# Designing a nanobody against a Vibrio AlpA family regulator

The target was an AlpA family transcriptional regulator from Vibrio.

Target sequence: MFTKHQISEILSISEGTIAKLPNFPEKIDSPYLSNLVLYKKDDVFTWLCNVINTREGCKHYQGEIEKERVIRLSELTGILNVSKSHIYAQIEKSNLPRPIKLGKRASGWLLSEINDTLLQSGLDEIA

Starting nanobody, numbered sequentially along the chain: QVQLVESGGGLVQAGGSLRLSCAASGSKYIIGIMGWYRQAPGKQRELVAAISRRGRTEYADSVKGRFTISRDNAKNTVYLQMNSLKPGDTAVYYCNLYRYLFGEEENYWGQGTQVTVSS

Modelled complex:
Amino acid sequence: MFTKHQISEILSISEGTIAKLPNFPEKIDSPYLSNLVLYKKDDVFTWLCNVINTREGCKHYQGEIEKERVIRLSELTGILNVSKSHIYAQIEKSNLPRPIKLGKRASGWLLSEINDTLLQSGLDEIA
Amino acid sequence: QVQLVESGGGLVQAGGSLRLSCAASGSKYIIGIMGWYRQAPGKQRELVAAISRRGRTEYADSVKGRFTISRDNAKNTVYLQMNSLKPGDTAVYYCNLYRYLFGEEENYWGQGTQVTVSS
Repeated sequence: MFTKHQISEILSISEGTIAKLPNFPEKIDSPYLSNLVLYKKDDVFTWLCNVINTREGCKHYQGEIEKERVIRLSELTGILNVSKSHIYAQIEKSNLPRPIKLGKRASGWLLSEINDTLLQSGLDEIA
Repeated sequence: QVQLVESGGGLVQAGGSLRLSCAASGSKYIIGIMGWYRQAPGKQRELVAAISRRGRTEYADSVKGRFTISRDNAKNTVYLQMNSLKPGDTAVYYCNLYRYLFGEEENYWGQGTQVTVSS
């Protein structure tokens, strides 16, 4: 089971944004913990795999979905210490994949995609 | 933007020990090789020790067996344990972050911390 907070950490979004995500799994209300909203882990992972596999030009996802985290553009600029425009230039050069779209204003990269980019440059992974 | 802040320098008698720390900020993950350089008066800055994110290390011959570099990626901090210090180790010690990414070479430097070894 995932809490809203755990989902927000995995997807790098606010808890309020979760309800706005297209086709996101239904919540589970606890009959004994009235303030607790939960989601089945397998449902969340299936949803994320579907989002990844819907991205044009993406191969069928075969990674370890349980180890993934979404890295948003602003975090990526900090990790790579480059401007947003530099990141877009690297996408155009095919040095970085296009971001996955979680929702209308929520897109980013998988941790595994950033690690692959680093490894191809001779740098160590971040996780 | 990545910033590096050193601490732990000071005055120590020959044969003594010091531990330098360098905290990196500006990102959740600090990508690249971190290390320590030193510069004595009238000399060029020289590599002391370097460590990759995975923990692969390099040392200058003059410090092998006496100095140990380590890295805590959760705290974005690199450490230099300096044992069996000699007067010749007296220098300003600088933290460095180096990487080569997307065809660009990047170096970041701290402000430096003074280490003085008295005989």

None of these binders was made or assayed, so all structures and binding effects are predictions.

## CDR3 and its neighboring loops

The first mutant carried two CDR3 replacements, R to V at position 99 and L to Y at position 101, and it underperformed the starting design in silico. Neither sequence could be placed reliably on the target, so contacts offered no explanation.

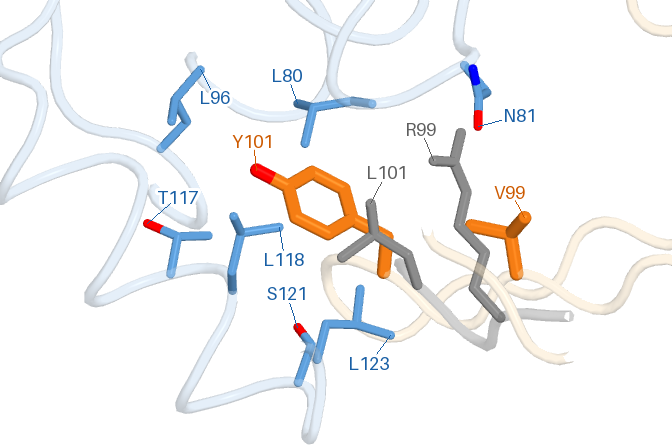
Replacements R to V at 99 and L to Y at 101 near target L80, N81 and L123, with old side chains gray, new ones orange and target residues blue. Here and below, any dashes link polar atoms that lie close in one sampled model; only those that persist from model to model count as bonds in the text.

Combining Y to N at position 29 in CDR1, R to L at position 99 and E to Y at position 106 was also predicted to weaken binding. The binding mode remained unresolved, and the starting design stayed the parent sequence.

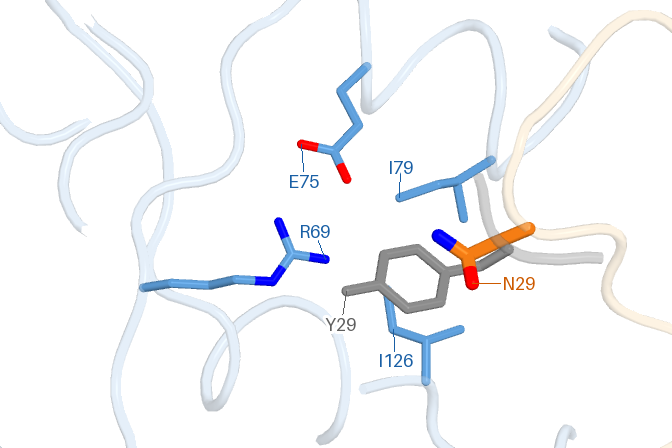
Y to N at position 29, with target R69, E75, I79 and I126.

A single CDR3 replacement, E to F at position 106, outperformed the parent sequence in silico and was carried forward. A defined complex emerged, with the new ring resting against V82 in a target loop. Phenylalanine probably suited this nonpolar neighbor better than glutamate, whose charge is costly to bury.

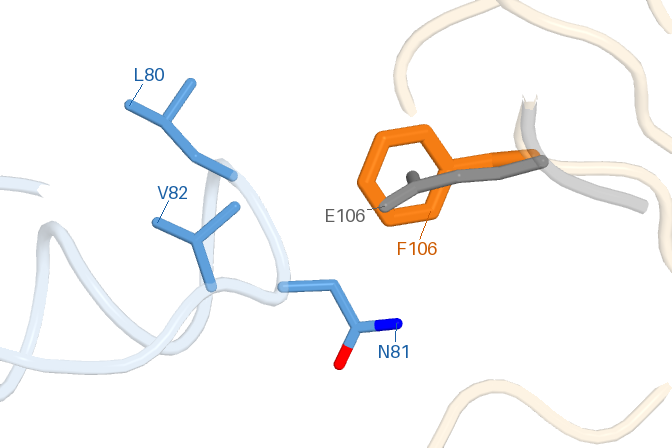
E to F at position 106, with target L80, N81 and V82.

The next mutant, R to H at position 53 in CDR2 with Y to F at position 100, was predicted to bind worse. The binder's R53 had lain against target D124 and hydrogen-bonded to the D124–E125 stretch, whereas Y100 had only grazed target S121 and L123. The mutant lacked a reliable placement. Histidine's shorter, mostly neutral side chain may have suited the acidic loop poorly, although the replacements were not separated.

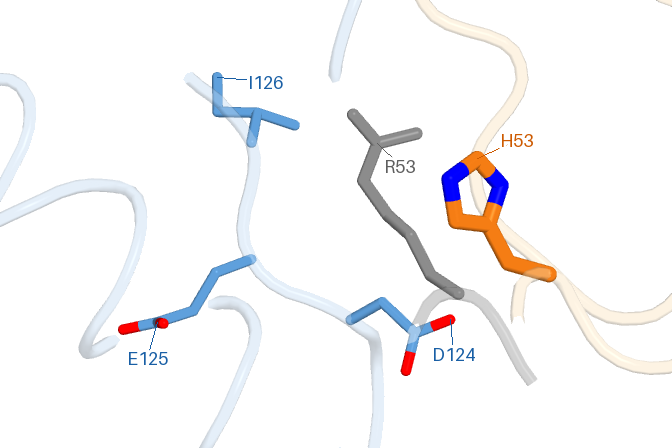
R to H at position 53, with target D124, E125 and I126.

Replacing G to R at position 32, R to L at position 99 and F to Y at position 102 gave a mutant that underperformed badly in silico. In the parent sequence, G32 had brushed target L123, R99 had hydrogen-bonded to the target's L80 backbone, and F102 had nestled among target L80, Q90, N95, L96 and T117. No dependable complex remained. Crowding at 32, a lost hydrogen bond or a buried hydroxyl could each have contributed.

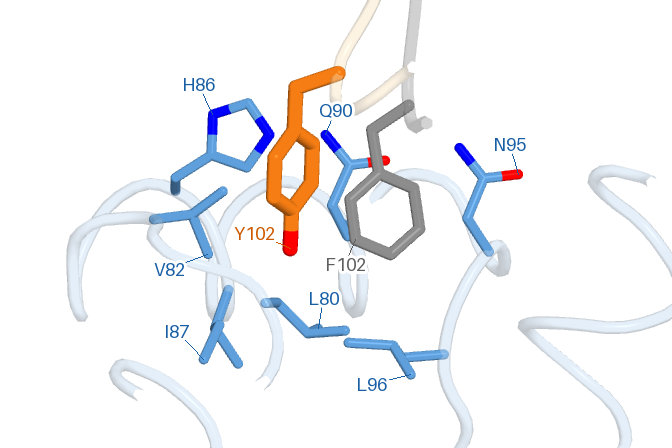
F to Y at position 102, overlaid on the earlier design's pose, with target L80, H86, Q90, N95 and L96.

## The target's D124 loop and nearby leucines

S to E at position 52 in CDR2 left predicted binding essentially unchanged and was not kept. Serine had hydrogen-bonded to target D124, while glutamate, sharing that residue's negative charge, found no stable partner. A new salt bridge from binder R54 to D124 and a hydrogen bond from binder E104 to target H86 may have offset the loss.

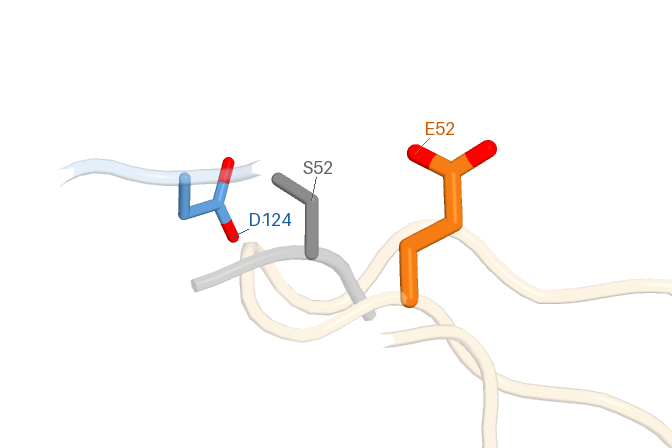
S to E at position 52, with target D124.

With I to L at position 31 and Y to R at position 100, the mutant was predicted to bind better, and it became the parent sequence. Local contacts did not explain the gain: L31 kept only target L118 from isoleucine's broader hydrophobic patch, and R100 remained as peripheral as tyrosine. Elsewhere, binder R99 gained a hydrogen bond to the target's N81 backbone, E104 reached target H86, and K28 moved away from the similarly charged target R69.

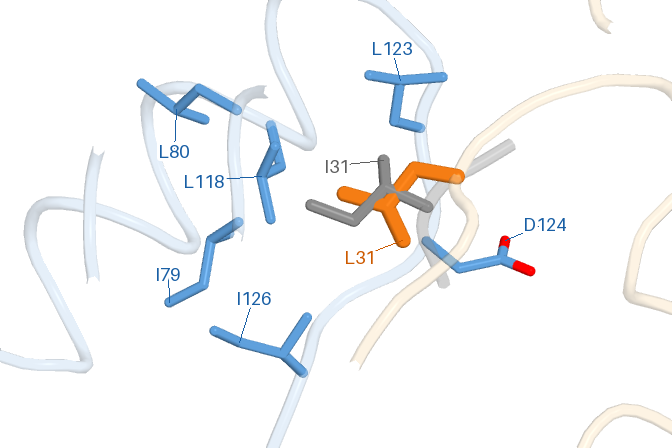
I to L at position 31, with target I79, L80, L118, L123 and I126.

Predicted binding was far worse after R to W at position 54 and E to D at position 104. The binder's R54 had formed a salt bridge with target D124, and E104 a hydrogen bond with target H86. Tryptophan lacks the charge and aspartate has less reach, so either might explain why no convincing complex formed.

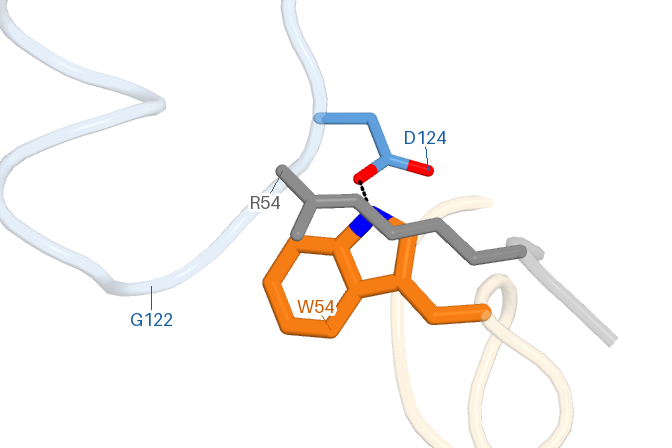
R to W at position 54, with target G122 and D124.

A mutant bearing Y to I at position 29, R to K at position 53 and F to Y at position 102 likewise underperformed by a wide margin in silico. The binder's Y29 had covered target I79 and I126, R53 had paired with target D124, and F102 had sat against target L80, H86 and Q90, among others. These chemically modest replacements together left the orientation uncertain, suggesting that shape mattered as well as charge and hydrophobicity.

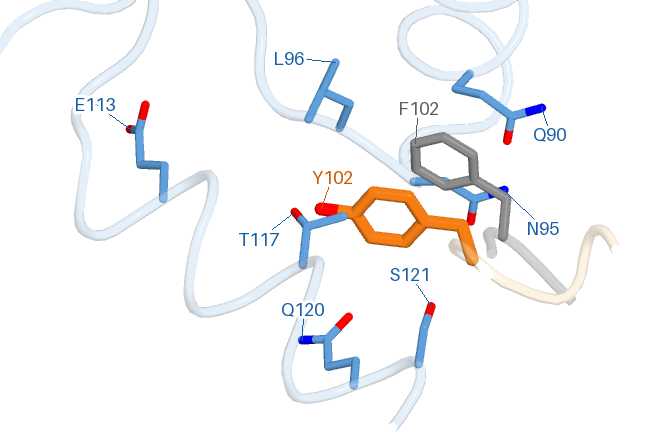
F to Y at position 102, superimposed on the earlier design's pose, with target Q90, N95, L96 and T117.

## The surface around target L80 and N81

On its own, R to Y at position 99 performed on a par with the parent sequence in silico and was set aside. Arginine had hydrogen-bonded to the backbone of target L80 and N81. Tyrosine preserved the L80 bond and laid its ring against target L123, apparently an even trade that showed no need for a positive charge here.

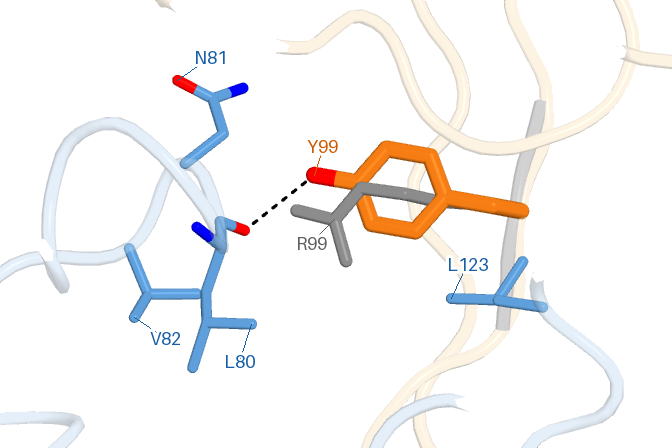
R to Y at position 99, with target L80, N81, V82 and L123.

Pairing R to Y at position 53 with R to S at position 99 was predicted to make binding much worse. The mutant had no settled position on the target. Tyrosine could not reproduce the salt bridge to target D124, and serine was probably too short to reach the target's L80 and N81 backbone.

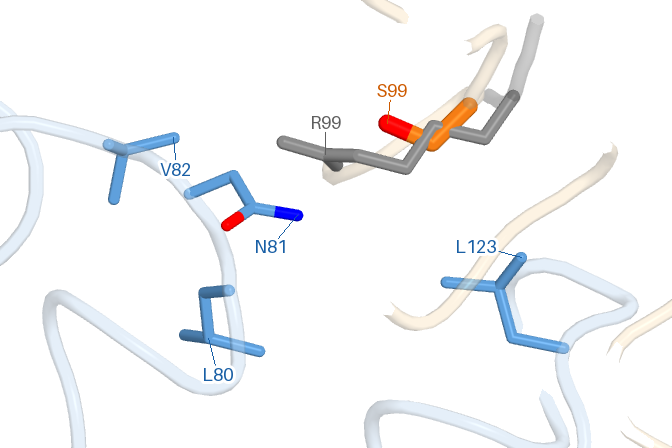
R to S at position 99, with target L80, N81, V82 and L123.

Another triple mutant, S to F at position 27, R to L at position 99 and F to S at position 102, fell far behind the parent sequence in silico. Its placement was unreliable. The replacements removed side chains able to hydrogen-bond to the target backbone at G78, L80 and N81, along with the ring that had contacted target Q90 and T117. Their individual costs were unknown.

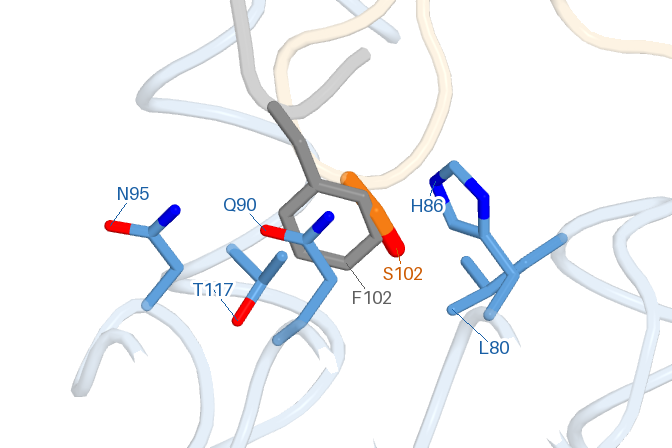
F to S at position 102, laid over the earlier design's pose, with target L80, H86, Q90, N95 and T117.

## CDR1 and CDR3 against the target helices

Two adjacent CDR1 replacements, L to M at position 31 and G to P at position 32, gave worse predicted binding. Proline pressed more closely on target L123 than glycine had, but methionine lost leucine's contact with target L118. Binder Y29 also left target I79 and I126, and S27 lost its bond to target G78, suggesting an unfavorable shift of the loop.

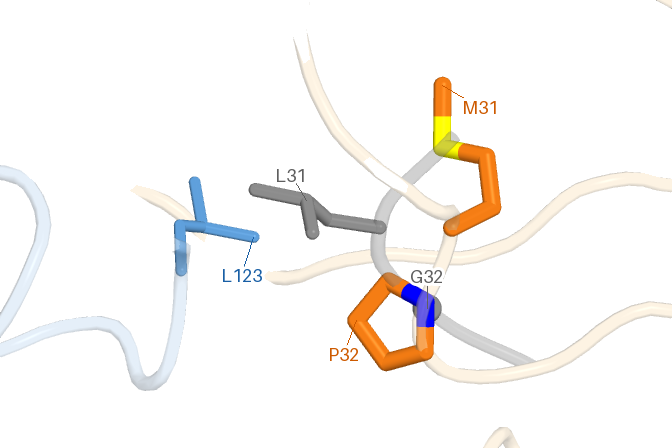
L to M at 31 and G to P at 32 beside target L123, with the old binder laid onto the new pose.

The mutant with S to L at position 27, F to M at position 102 and F to L at position 106 underperformed in silico. L27 exchanged serine's hydrogen bond to target G78 for contact with target N81. M102 retained only target Q90 and T117, and L106 left target V82 to skim N81. The aliphatic side chains seemed to cover these surfaces less well than the rings had.

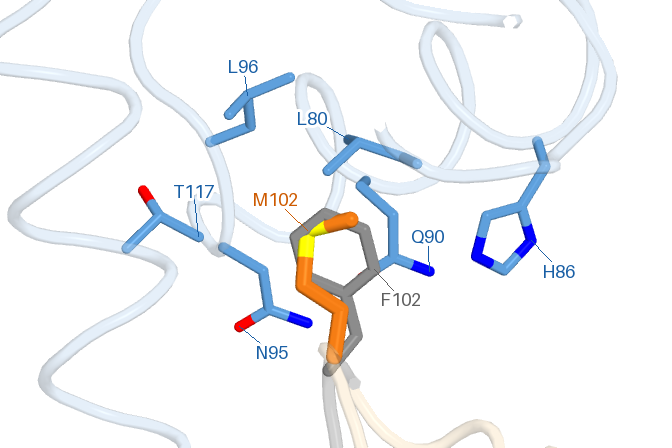
F to M at position 102, with target L80, H86, Q90, N95 and T117.

Reverting L to I at position 31 made no appreciable difference to predicted binding, so the parent sequence stood. Isoleucine added target L80 to the existing L118 contact, but binder R99 and E104 lost hydrogen bonds to target N81 and H86. Either branched side chain appeared acceptable on this hydrophobic patch.

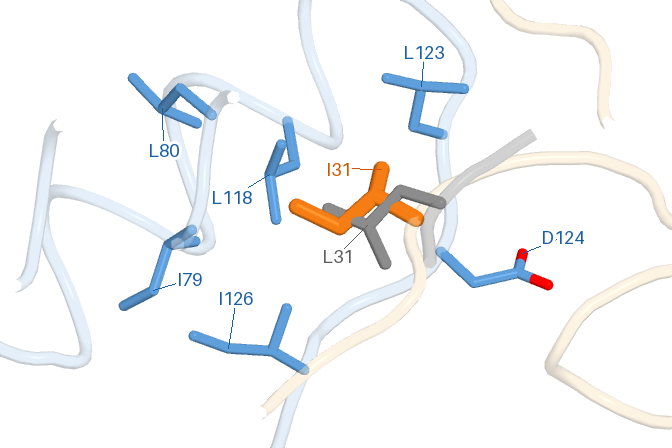
L to I at position 31, with target I79, L80, L118 and L123.

Bringing together L to I at position 31, R to Y at position 99 and Y to F at position 108 produced a mutant that far outperformed the parent sequence in silico and took its place. I31 again touched target L80 and L118. Y99 hydrogen-bonded to the target's L80 backbone and to N81 while covering L123. F108 stayed against N81 but gave up tyrosine's hydrogen bonds to it.

Removing that hydroxyl may have freed target N81 to pair with Y99. The first two replacements had each been neutral alone, but the third was never isolated, so the gain could have come from it or from the combination.

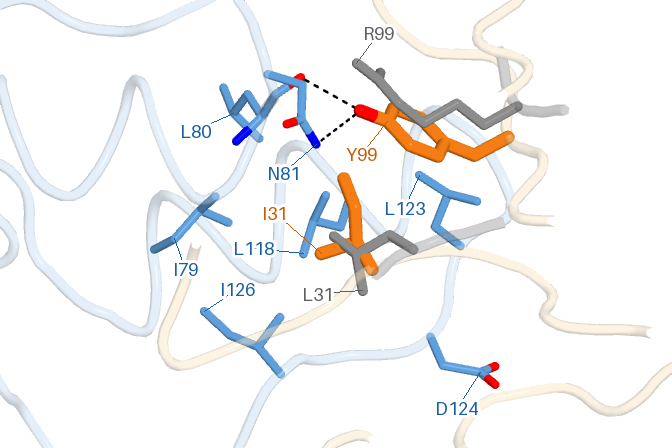
L to I at 31 and R to Y at 99, with target L80, N81, L118 and L123.

S to G at position 27, G to L at position 32 and R to F at position 53 together were predicted to bind far worse. Binder S27 had rested on target G78, G32 had lain near target L123, and R53 had hydrogen-bonded along target D124 to I126. The mutant yielded no trustworthy complex, perhaps because leucine crowded the interface or phenylalanine could not sustain arginine's polar contacts.

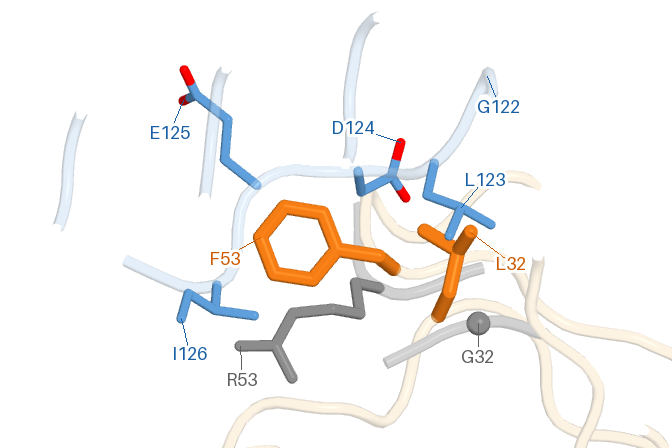
R to F at 53 and G to L at 32, overlaid on the earlier design's pose, with target L123, D124, E125 and I126.

## What the target asked of a binder

The best design differed from the start by Y99, R100, F106 and F108. It was predicted to bind far better, although its modelled interface was only moderately confident.

Final sequence: QVQLVESGGGLVQAGGSLRLSCAASGSKYIIGIMGWYRQAPGKQRELVAAISRRGRTEYADSVKGRFTISRDNAKNTVYLQMNSLKPGDTAVYYCNLYYRLFGEEFNFWGQGTQVTVSS

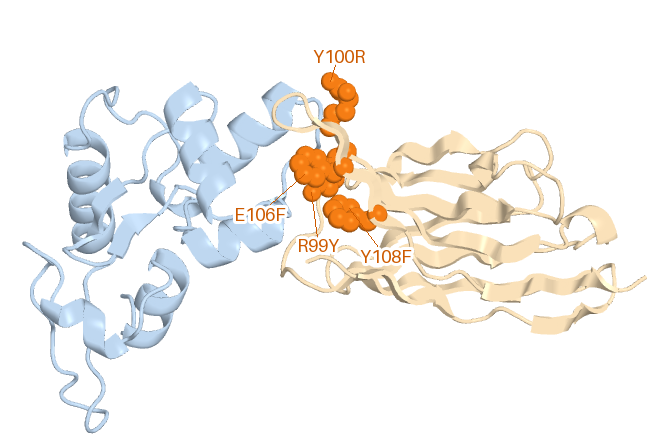
The final complex, with the target pale blue, the binder pale orange and side chains that differ from the start as orange spheres.

The predictions favored an aromatic CDR3: F106 against target V82, F102 among target L80, Q90, N95 and T117, and Y99 with F108 around target N81. Position 99 accepted arginine or tyrosine, both able to reach the L80 backbone with a hydrogen bond donor. In CDR1, the models favored Y29 over target I79 and I126, and isoleucine or leucine at 31 against target L118. The acidic target loop at D124 appeared to suit binder R53 and R54, while binder E104 supplied a partner for target H86.

The predictions argued against glutamate at 106, larger residues at 32, valine, leucine or serine at 99, and replacing R53, R54 or F102. Only position 106 was isolated among these, so the other warnings rested on mutants carrying several replacements at once.